# Improving a nanobody against a UTRA domain, one round at a time

The target is a UTRA domain-containing protein from unclassified Streptomyces, and the binder is a nanobody of 117 residues. Everything said here about structure and binding comes from computational prediction; nothing has been measured.

Target sequence: MAERLAIEPGSAVMKTEYVFLADGQPIQSSVSYEPLDLTEGAEIELPEEGRYTNTGVITRMDAIDVHITRVSEEVTIRPPRAAESDLLQIEPGVHVFHIRRTFSTDERPVETADIIIPGDRYSLTYEFRVTDEDDPATV

Starting design: QVQLQESGGGLVQAGGSLRLSCKASGILLDFNFVTWYRQAPGKERELVALILISGLSLTVDSVKGRFTISRDNVQNTVYLEMNNLKPEDTAVYYCNAVLGGGYHEYWGQGTQVTVSS

The two are predicted to dock like this:
Amino acid sequence: MAERLAIEPGSAVMKTEYVFLADGQPIQSSVSYEPLDLTEGAEIELPEEGRYTNTGVITRMDAIDVHITRVSEEVTIRPPRAAESDLLQIEPGVHVFHIRRTFSTDERPVETADIIIPGDRYSLTYEFRVTDEDDPATV
Amino acid sequence: QVQLQESGGGLVQAGGSLRLSCKASGILLDFNFVTWYRQAPGKERELVALILISGLSLTVDSVKGRFTISRDNVQNTVYLEMNNLKPEDTAVYYCNAVLGGGYHEYWGQGTQVTVSS
């Protein structure tokens, strides 16, 4: 975790954990980490308290002049850990999508998250535009 | 408060197309991902498609090759483009968004899609 946030090992972080449901069935879990040296003493230090509780990371960080300019997502397909299987009610042999997302300013990472989605119901899909919208020669 | 508003539903003939929109009142990049669900009469709400911040999308097999999810971070809108519609696609379609770093999720009010044979 410290490496993903570019902070010294043992540095204090805010850890926030979620499970999301559709019709009572768990569909994903999320664990978010924010360095406390950015948020300590600010209204946004506890993401579930204050006037920004109904906003996400970009809006919360903007409130303290921390302007996120970059996001990265690393997607791994792997077997679930035991705790993930219990939390998400995953059948044996089902793999998960493990998404590591990191928000950064130009200077540093400011939040990183582990998002777990059971993978037995999804296809991975890509769609790209292969021509410029404004190029009439590509008709 | 974040609000999600779906639009673009309606009545269409089988084989036709519709484009649904889910507009967020806040910054779309605040969400871990945005998901389209649907609920047919007498059935449970089912997942249709999901799109990550990066634009990477996941779809269910029943709509694979027919439905495409996309996002426009400038307009704070997620789209579901539905092609080659079948009567079994008839449902109320909902968008759902889950905040990153927070514990809140949001649902739109739903938009009716009806595919006549």

Both chains are numbered sequentially from their first residue, so the nanobody numbers follow no antibody scheme. The starting design is modelled with all three of its loops on the target. In CDR1, Asp30 hydrogen-bonds to the target's 56–59 stretch, and Asn32 reaches the target's Ser30 and Arg101. CDR2 lays a row of mostly greasy side chains, Leu52, Ile53, Leu56 and Leu58, across the target's strands. CDR3 meets the target's Tyr18 and Phe20 on one side and Asn54 on the other. Each round below changes the working design, the best one so far, and asks whether the change helps. Try to guess each outcome before reading it.

Round 1. The substitutions are Asn32→Asp + Leu52→Tyr + His104→Lys. In CDR1, Asn32 hydrogen-bonds to the target's Ser30 and Arg101. In CDR2, Leu52 rests against the target's Glu73 and Ile99. In CDR3, His104 hydrogen-bonds to the target's Asn54. Mutant Asn32→Asp + Leu52→Tyr + His104→Lys; the target binding is predicted to be enhanced, and the triple becomes the working design. Asp32 now forms a salt bridge with the target's Arg101, while Tyr52 hydrogen-bonds to the target's Gln28 and covers its Ile99, Ile117 and Tyr122. Lys104 makes only slight contact. The new charge pair and the larger aromatic ring probably help, though the three effects cannot be separated.

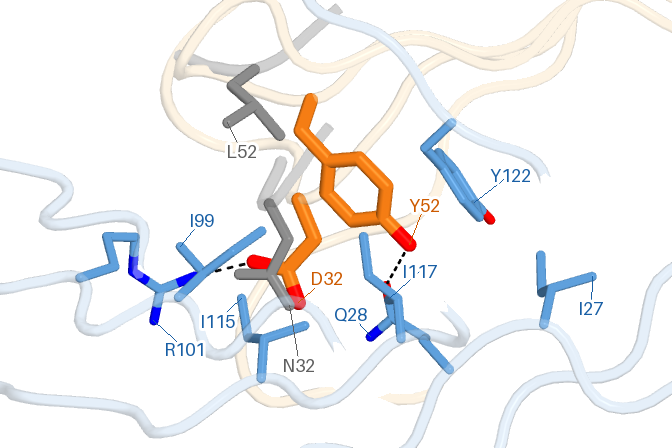
Asn32→Asp and Leu52→Tyr beside target residues Gln28, Ile99, Arg101 and Ile117, with the old side chains gray, the new ones orange and the target's residues blue. Only one of the repeated predictions is pictured each time, with dashes for its possible hydrogen bonds; a bond that most other predictions lack is treated as absent in the text.

Round 2. The substitutions are Ile53→Leu + Ser57→Leu + Val98→Ala. Ile53, in CDR2, touches the target's Val71 and Glu73. Ser57, also in CDR2, pairs backbone to backbone with the target's Ser123 and adds a side-chain hydrogen bond to that residue's backbone. Val98, in CDR3, sits against the target's Phe20. Binding after these three substitutions is predicted to be about the same, so the working design stays as it was. Leu53 keeps the target's Glu73 but not Val71, Leu57 keeps only the backbone pairing, and Ala98 still meets Phe20. The lost side-chain bond may matter little, or small gains and losses may cancel.

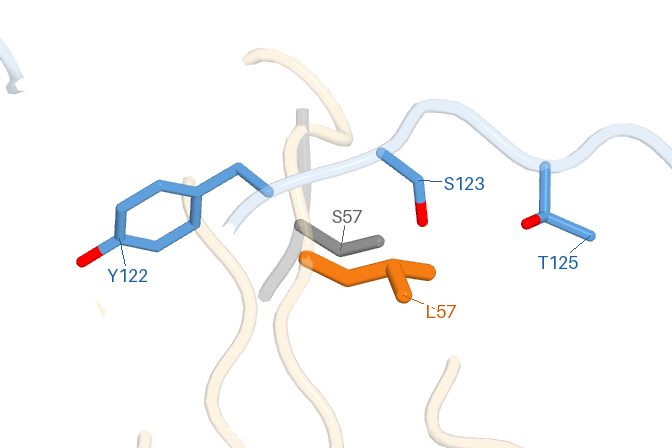
Ser57→Leu beside target residues Tyr122, Ser123 and Thr125.

Round 3. The substitutions are Leu50→Glu + Ser54→Asn + Leu56→Phe, all in CDR2. Leu50 only grazes the target's Ile27 and Tyr122. Ser54 hydrogen-bonds to the target's Glu73 through both backbone and side chain. Leu56 nestles among the target's Phe97, Ile117, Tyr122 and Leu124. If Leu50→Glu + Ser54→Asn + Leu56→Phe is tested, it is expected to come out far behind the working design, which is kept. The model no longer places this variant reliably, so there are no new contacts to read. A negative charge at 50, near greasy target residues, is a plausible problem, but any of the three could be to blame.

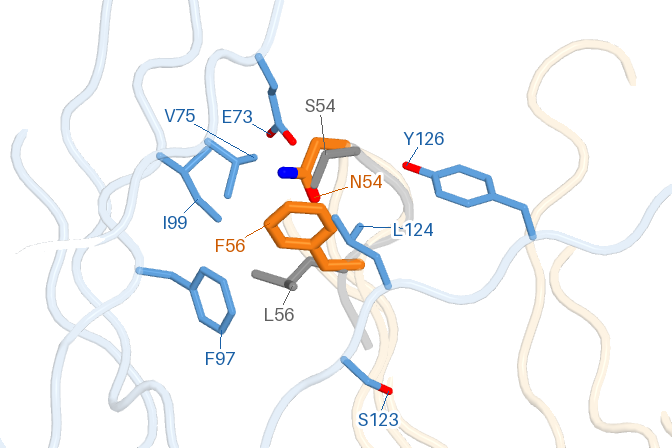
Ser54→Asn and Leu56→Phe, with the variant laid onto the earlier design's pose, near target residues Glu73, Val75, Phe97 and Leu124.

Round 4. The substitution is Asp30→Glu, in CDR1. The Asp30 side chain hydrogen-bonds to the backbone of the target's Val57, Ile58 and Thr59 and to the Thr59 side chain, and it also touches Gly56. Computationally, the binder carrying Asp30→Glu binds favorably compared with the working design, and it takes over that role. Glu30 keeps all those hydrogen bonds and adds one to the backbone of the target's Gly56. The likely reason is simple: the same negative charge on a longer side chain has more reach.

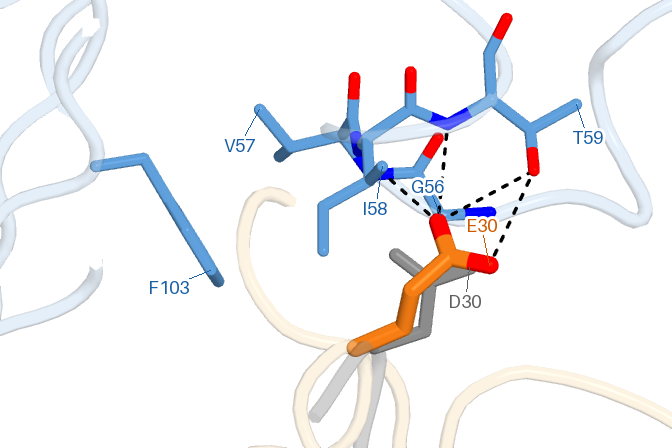
Asp30→Glu beside target residues Gly56, Val57, Ile58 and Thr59.

Round 5. The substitution is Asp32→Tyr, in CDR1. Asp32 holds the salt bridge with the target's Arg101 and lies against its Ile115. Relative to the working design, Asp32→Tyr is predicted to make the interaction with the target much weaker, so it is dropped. The variant's placement is not trustworthy, and no contact can be assigned to Tyr32. As this is a single change, the loss belongs to position 32, where tyrosine is bulkier and cannot supply the negative charge that pairs with the arginine.

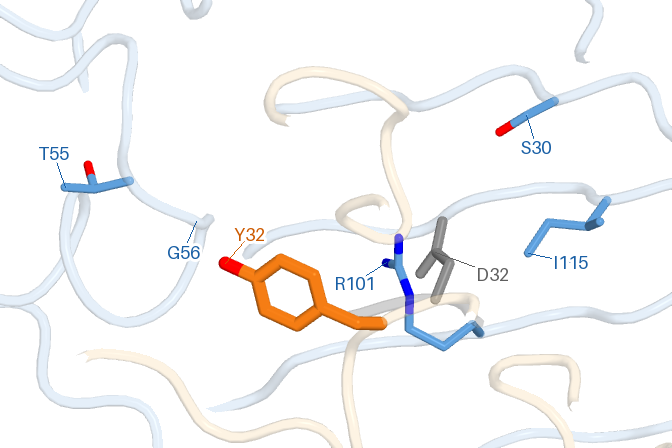
Asp32→Tyr, with the variant laid onto the earlier design's pose, near target residues Ser30, Arg101 and Ile115.

Round 6. The substitutions are Ser54→Asn + Leu56→Thr + Tyr103→Ile. Ser54 hydrogen-bonds to the target's Glu73. Leu56 is surrounded by the target's Phe97, Ile99, Ile117, Tyr122 and Leu124. Tyr103, in CDR3, meets the target's Tyr18 with both its ring and a backbone hydrogen bond. The sequence containing all three is predicted to bind the target far more loosely, and the working design stands. The prediction gives no dependable pose for it. Threonine is smaller and more polar than leucine, which suits a greasy pocket poorly, but the blame cannot be divided among the three.

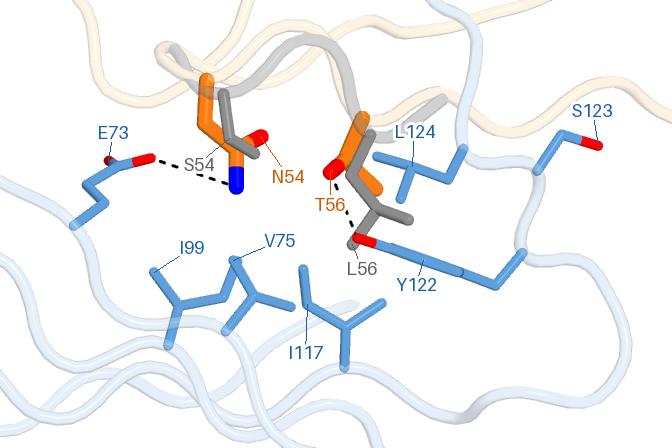
Ser54→Asn and Leu56→Thr near target residues Glu73, Ile99, Ile117 and Leu124.

Round 7. The substitutions are Asp32→Asn + Ile53→Ser + Leu58→Met. Asp32 pairs with the target's Arg101. Ile53 touches the target's Glu73 and Arg101. Leu58, late in CDR2, covers the target's Arg121 and Tyr122. Mutant Asp32→Asn + Ile53→Ser + Leu58→Met; the target binding is predicted to be strongly diminished, and the working design is unchanged. Again the pose is too uncertain to interpret. Asn32 gives up the charge that faces Arg101, yet the starting design carried that same asparagine, so it may not account for so large a drop by itself.

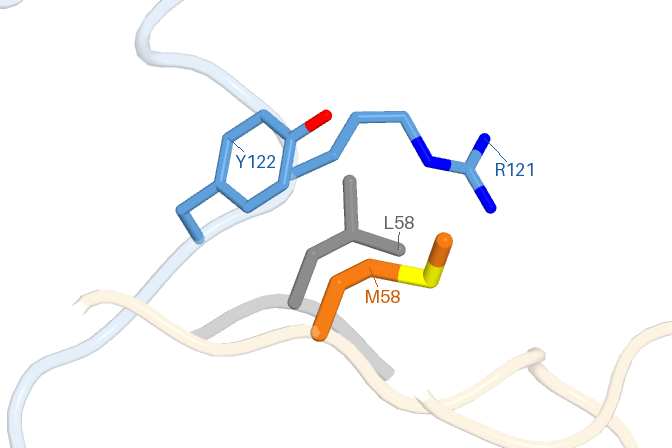
Leu58→Met beside target residues Arg121 and Tyr122.

Round 8. The substitution is Val98→Ala, at the start of CDR3. Val98 rests against the target's Phe20. Binding after Val98→Ala is predicted to be about the same, and the working design is retained. Ala98 still touches Phe20, while a few contacts elsewhere in the binder fall away, such as the one between Ile53 and the target's Arg101. A small nonpolar side chain seems to be enough here.

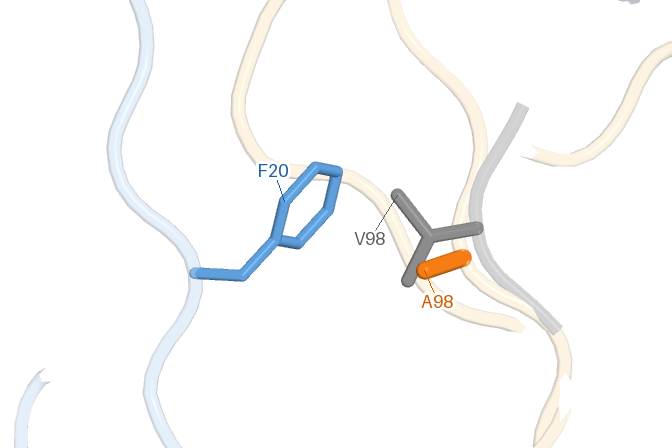
Val98→Ala beside target residue Phe20.

Round 9. The substitutions are Tyr52→Leu + Leu58→Val + Tyr106→Phe. Tyr52 hydrogen-bonds to the target's Gln28 and covers Ile99, Ile117 and Tyr122. Leu58 lies on the target's Arg121 and Tyr122. Tyr106, in CDR3, hydrogen-bonds through its side chain to the backbone of the target's Asn54. If this triple is tested, it is expected to come out far behind the working design, which remains in place. Leu52 retains only the target's two isoleucines, Val58 loses Arg121, and Phe106 touches Asn54 without a hydrogen bond. Two polar groups that served the interface are gone, a likely part of the loss, though their shares are unknown.

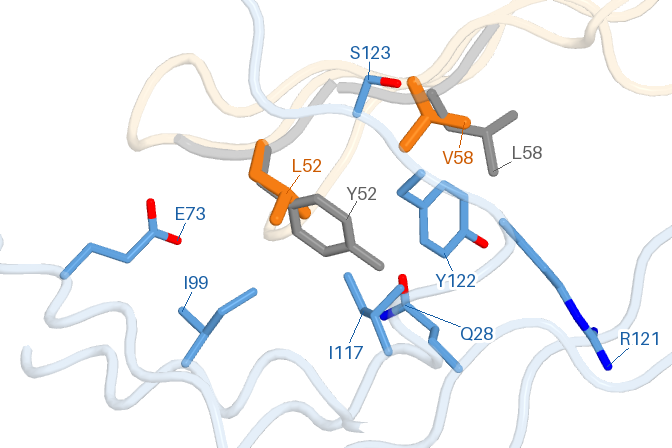
Tyr52→Leu and Leu58→Val near target residues Gln28, Ile99, Ile117, Arg121 and Tyr122.

Round 10. The substitutions are Ser57→Ala + Val98→Ala + Tyr103→Gly. Ser57 pairs with the target's Ser123 through backbone and side chain, Val98 sits on Phe20, and Tyr103 meets Tyr18. Computationally, the binder carrying Ser57→Ala + Val98→Ala + Tyr103→Gly binds favorably compared with the working design, and it is carried forward. Ala57 keeps the backbone pairing, Ala98 keeps Phe20, and Gly103 hardly contacts the target. Meanwhile Asp32 gains contact with the target's Tyr18 and a hydrogen bond to Gln28. Removing the bulk of Tyr103 may make room for this. Val98→Ala alone was neutral, so the gain probably lies in the other two or in the combination.

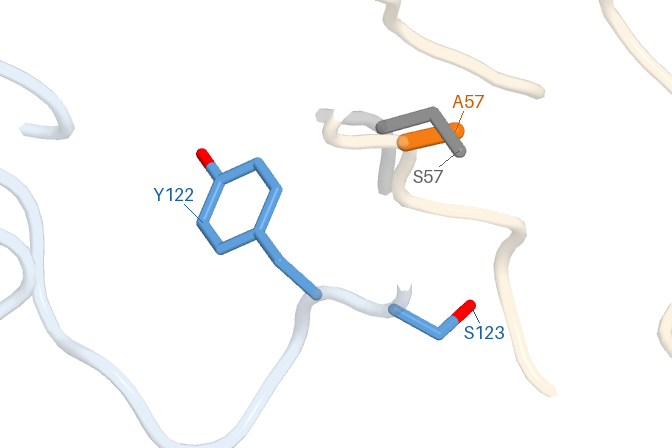
Ser57→Ala beside target residues Tyr122 and Ser123.

Round 11. The substitutions are Tyr52→Leu + Ser54→Val + Gly102→Pro. Tyr52 and Ser54 hold the target's Gln28 and Glu73 as before, and Gly102, in CDR3, lightly brushes Tyr18. Relative to the working design, this triple is predicted to make the interaction with the target weaker, and it is set aside. The binder shifts on the target. Leu52 loses Gln28 and Tyr122, Val54 keeps only its backbone hydrogen bond to Glu73, and Pro102 moves against Thr53. Losing the polar, aromatic side chain at 52 is one likely cause, but the stiffer proline could be another.

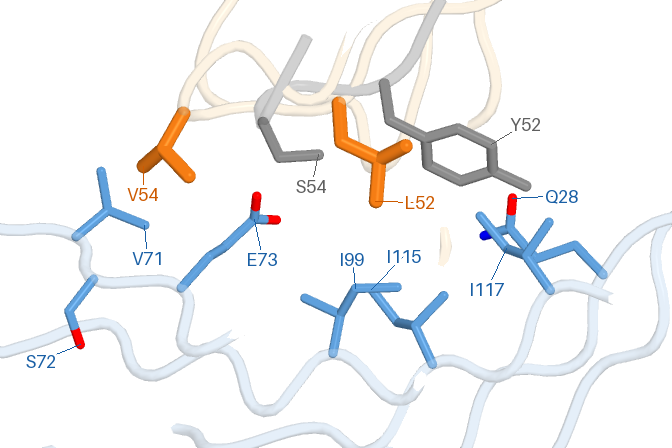
Tyr52→Leu and Ser54→Val near target residues Gln28, Glu73, Ile99 and Ile117.

Round 12. The substitutions are Tyr52→Phe + Gly101→Ala + Tyr106→Asn. Tyr52 has its usual contacts, Gly101 gives a backbone hydrogen bond to the target's Tyr18, and Tyr106 holds the backbone of Asn54. The sequence containing all three is predicted to bind the target more loosely, so the working design continues. Phe52 still covers Gln28, Ile117 and Tyr122 but has no hydrogen bond, Ala101 keeps its own, and Asn106 finds no lasting partner. The lost hydrogen bonds at 52 and 106 are reasonable suspects, not separable here.

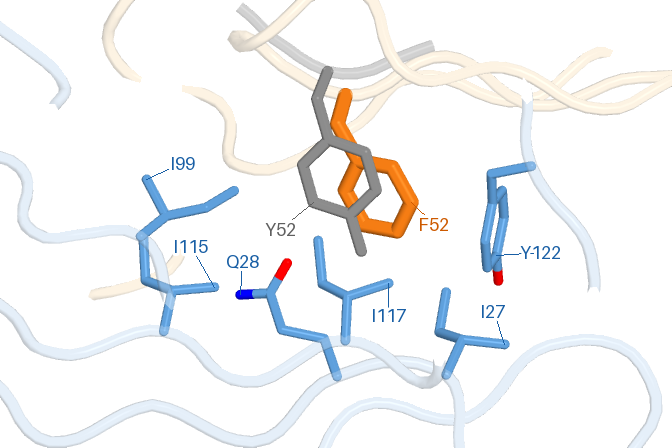
Tyr52→Phe beside target residues Ile27, Gln28, Ile117 and Tyr122.

Round 13. The substitution is Ser54→Gly, in CDR2. Ser54 hydrogen-bonds to the target's Glu73 through both backbone and side chain. Mutant Ser54→Gly; the target binding is predicted to be preserved, more or less exactly, and the working design is not replaced. Gly54 keeps the backbone hydrogen bond. The serine side chain therefore seems to add little.

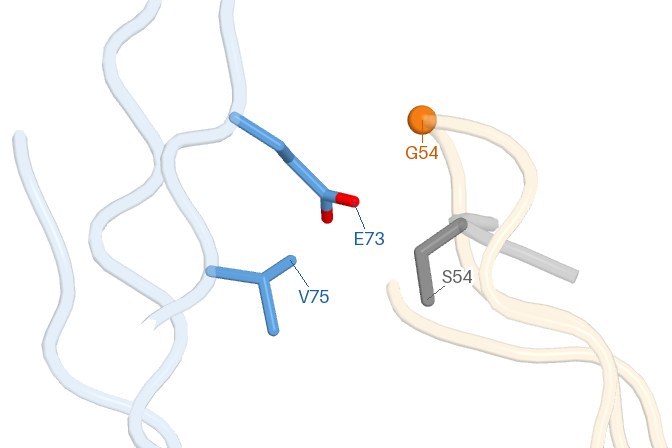
Ser54→Gly beside target residues Glu73 and Val75.

Round 14. The substitution is Gly100→Ile, in the middle of CDR3. Gly100 has only marginal contact with the target's Tyr18, Val57 and Arg101. Binding after Gly100→Ile is predicted to be weaker, and the change is not kept. Ile100 gains contact with the target's Arg101 and Phe103, but Asp32 loses its contacts with Tyr18. The added bulk probably disturbs its surroundings more than its new contacts repay.

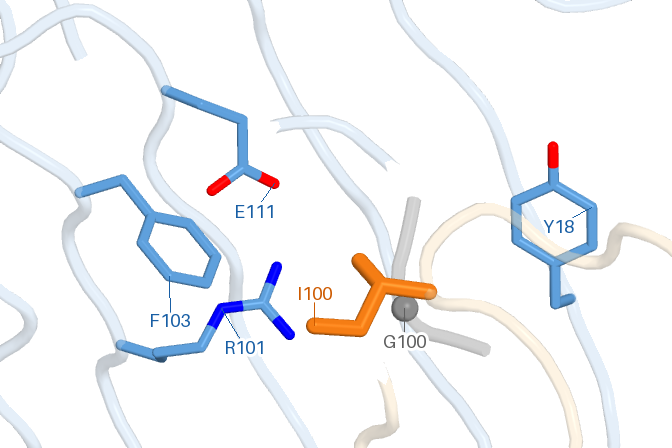
Gly100→Ile near target residues Tyr18, Arg101, Phe103 and Glu111.

Round 15. The substitution is Tyr52→His, in CDR2. Tyr52 hydrogen-bonds to the target's Gln28 and spreads over Ile99, Ile117 and Tyr122. If Tyr52→His is tested, it is expected to come out behind the working design, which holds. His52 keeps the hydrogen bond to Gln28 and still meets Ile117 and Tyr122, but it loses Ile99. A smaller, more polar ring likely covers this greasy patch less well.

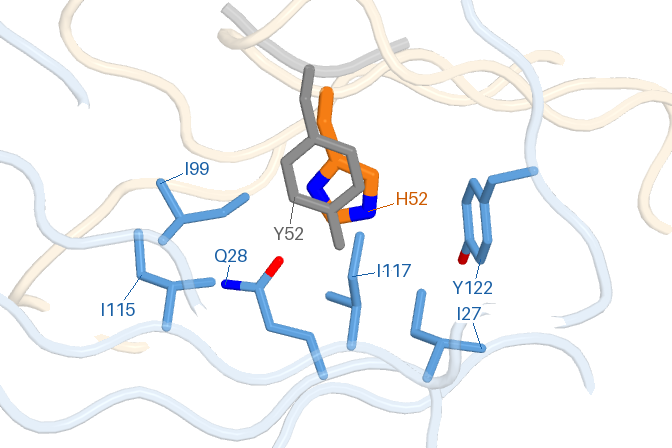
Tyr52→His beside target residues Gln28, Ile99, Ile117 and Tyr122.

Round 16. The substitutions are Asp32→Trp + Phe33→Asn + Leu56→Thr. Asp32 pairs with the target's Arg101 and hydrogen-bonds to Tyr18 and Gln28. Phe33, beside it in CDR1, lies against the target's Phe20, Ile27 and Gln28. Leu56 contacts Val75, Phe97 and Leu124. Computationally, the binder carrying this triple binds very unfavorably compared with the working design, which is kept. No reliable pose emerges. The triple removes a charge that has a partner and two greasy side chains from greasy surroundings, so a loss is unsurprising, but it cannot be assigned to one position.

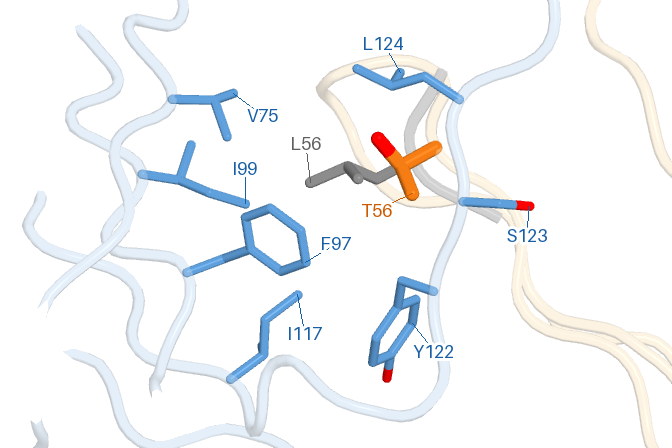
Leu56→Thr, with the variant laid onto the earlier design's pose, near target residues Val75, Phe97, Ile117 and Leu124.

Round 17. The substitutions are Glu30→Lys + Leu99→Ala + Gly103→Leu. Glu30 hydrogen-bonds to the backbone of the target's residues 56–59, Leu99 in CDR3 touches Thr55 and Gly56, and Gly103 is nearly free of contact. Relative to the working design, this triple is predicted to make the interaction with the target much weaker, and it is rejected. The binder shifts. Lys30 forms a salt bridge with the target's Asp62 instead, Ala99 keeps only Thr55, and Leu103 presses on Tyr18 and Asn54. Reversing the charge at 30 gives up its whole set of hydrogen bonds, a probable cause, though the other two changes may contribute.

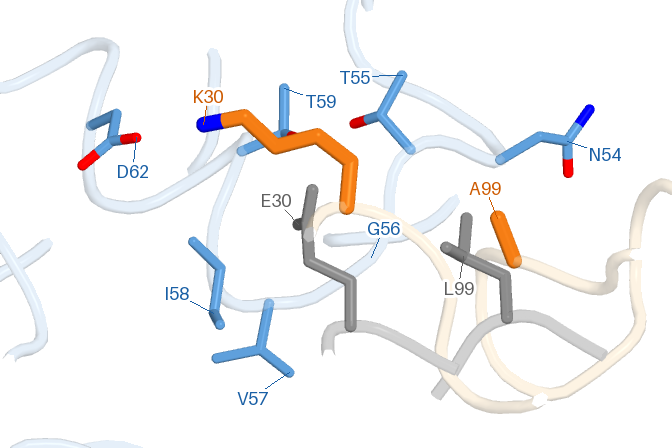
Glu30→Lys and Leu99→Ala near target residues Gly56, Val57, Ile58, Thr59 and Asp62.

The best design overall is the one from round 10. It is predicted to bind far better than the start, and it differs by Asp30→Glu, Asn32→Asp, Leu52→Tyr, Ser57→Ala, Val98→Ala, Tyr103→Gly and His104→Lys.

Final design: QVQLQESGGGLVQAGGSLRLSCKASGILLEFDFVTWYRQAPGKERELVALIYISGLALTVDSVKGRFTISRDNVQNTVYLEMNNLKPEDTAVYYCNAALGGGGKEYWGQGTQVTVSS

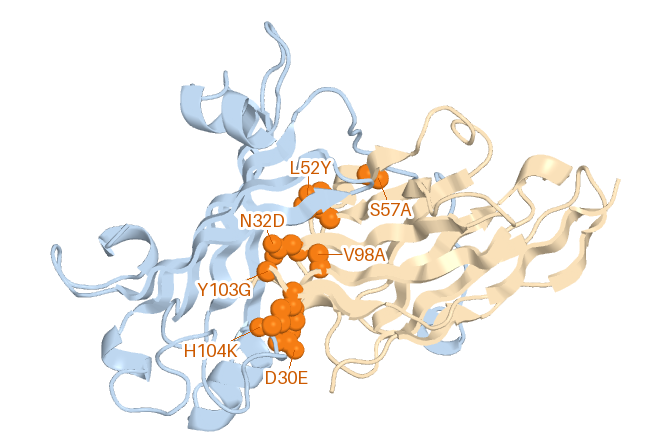
The whole final complex, with the target in pale blue, the binder in pale orange and the side chains that differ from the start as orange spheres.

What does this target want from a binder? The predictions favor an acid at 30, with glutamate ahead of aspartate, facing the target's 56–59 stretch. They favor aspartate at 32, opposite the target's Arg101; tyrosine there failed by itself, and asparagine and tryptophan appeared only in losing combinations. Position 52 favors tyrosine, which joins a broad aromatic face to a hydrogen bond with the target's Gln28. Histidine alone was worse, and leucine and phenylalanine lost in company.

Leucine at 56 and 58 and tyrosine at 106 look worth keeping, since every combination that replaced them lost, but none was tested alone. Positions 54 and 57 seem to work mainly through their backbones, so small residues serve: glycine at 54 was neutral, and alanine at 57 was part of a winning set. Alanine is also enough at 98. In CDR3, glycine at 100 is favored over isoleucine, and glycine at 103 came with a gain, while isoleucine and leucine there appeared only in losing sets. The main things to avoid are losing the negative charge at 30 or 32, trimming the tyrosine at 52, and adding bulk at 100.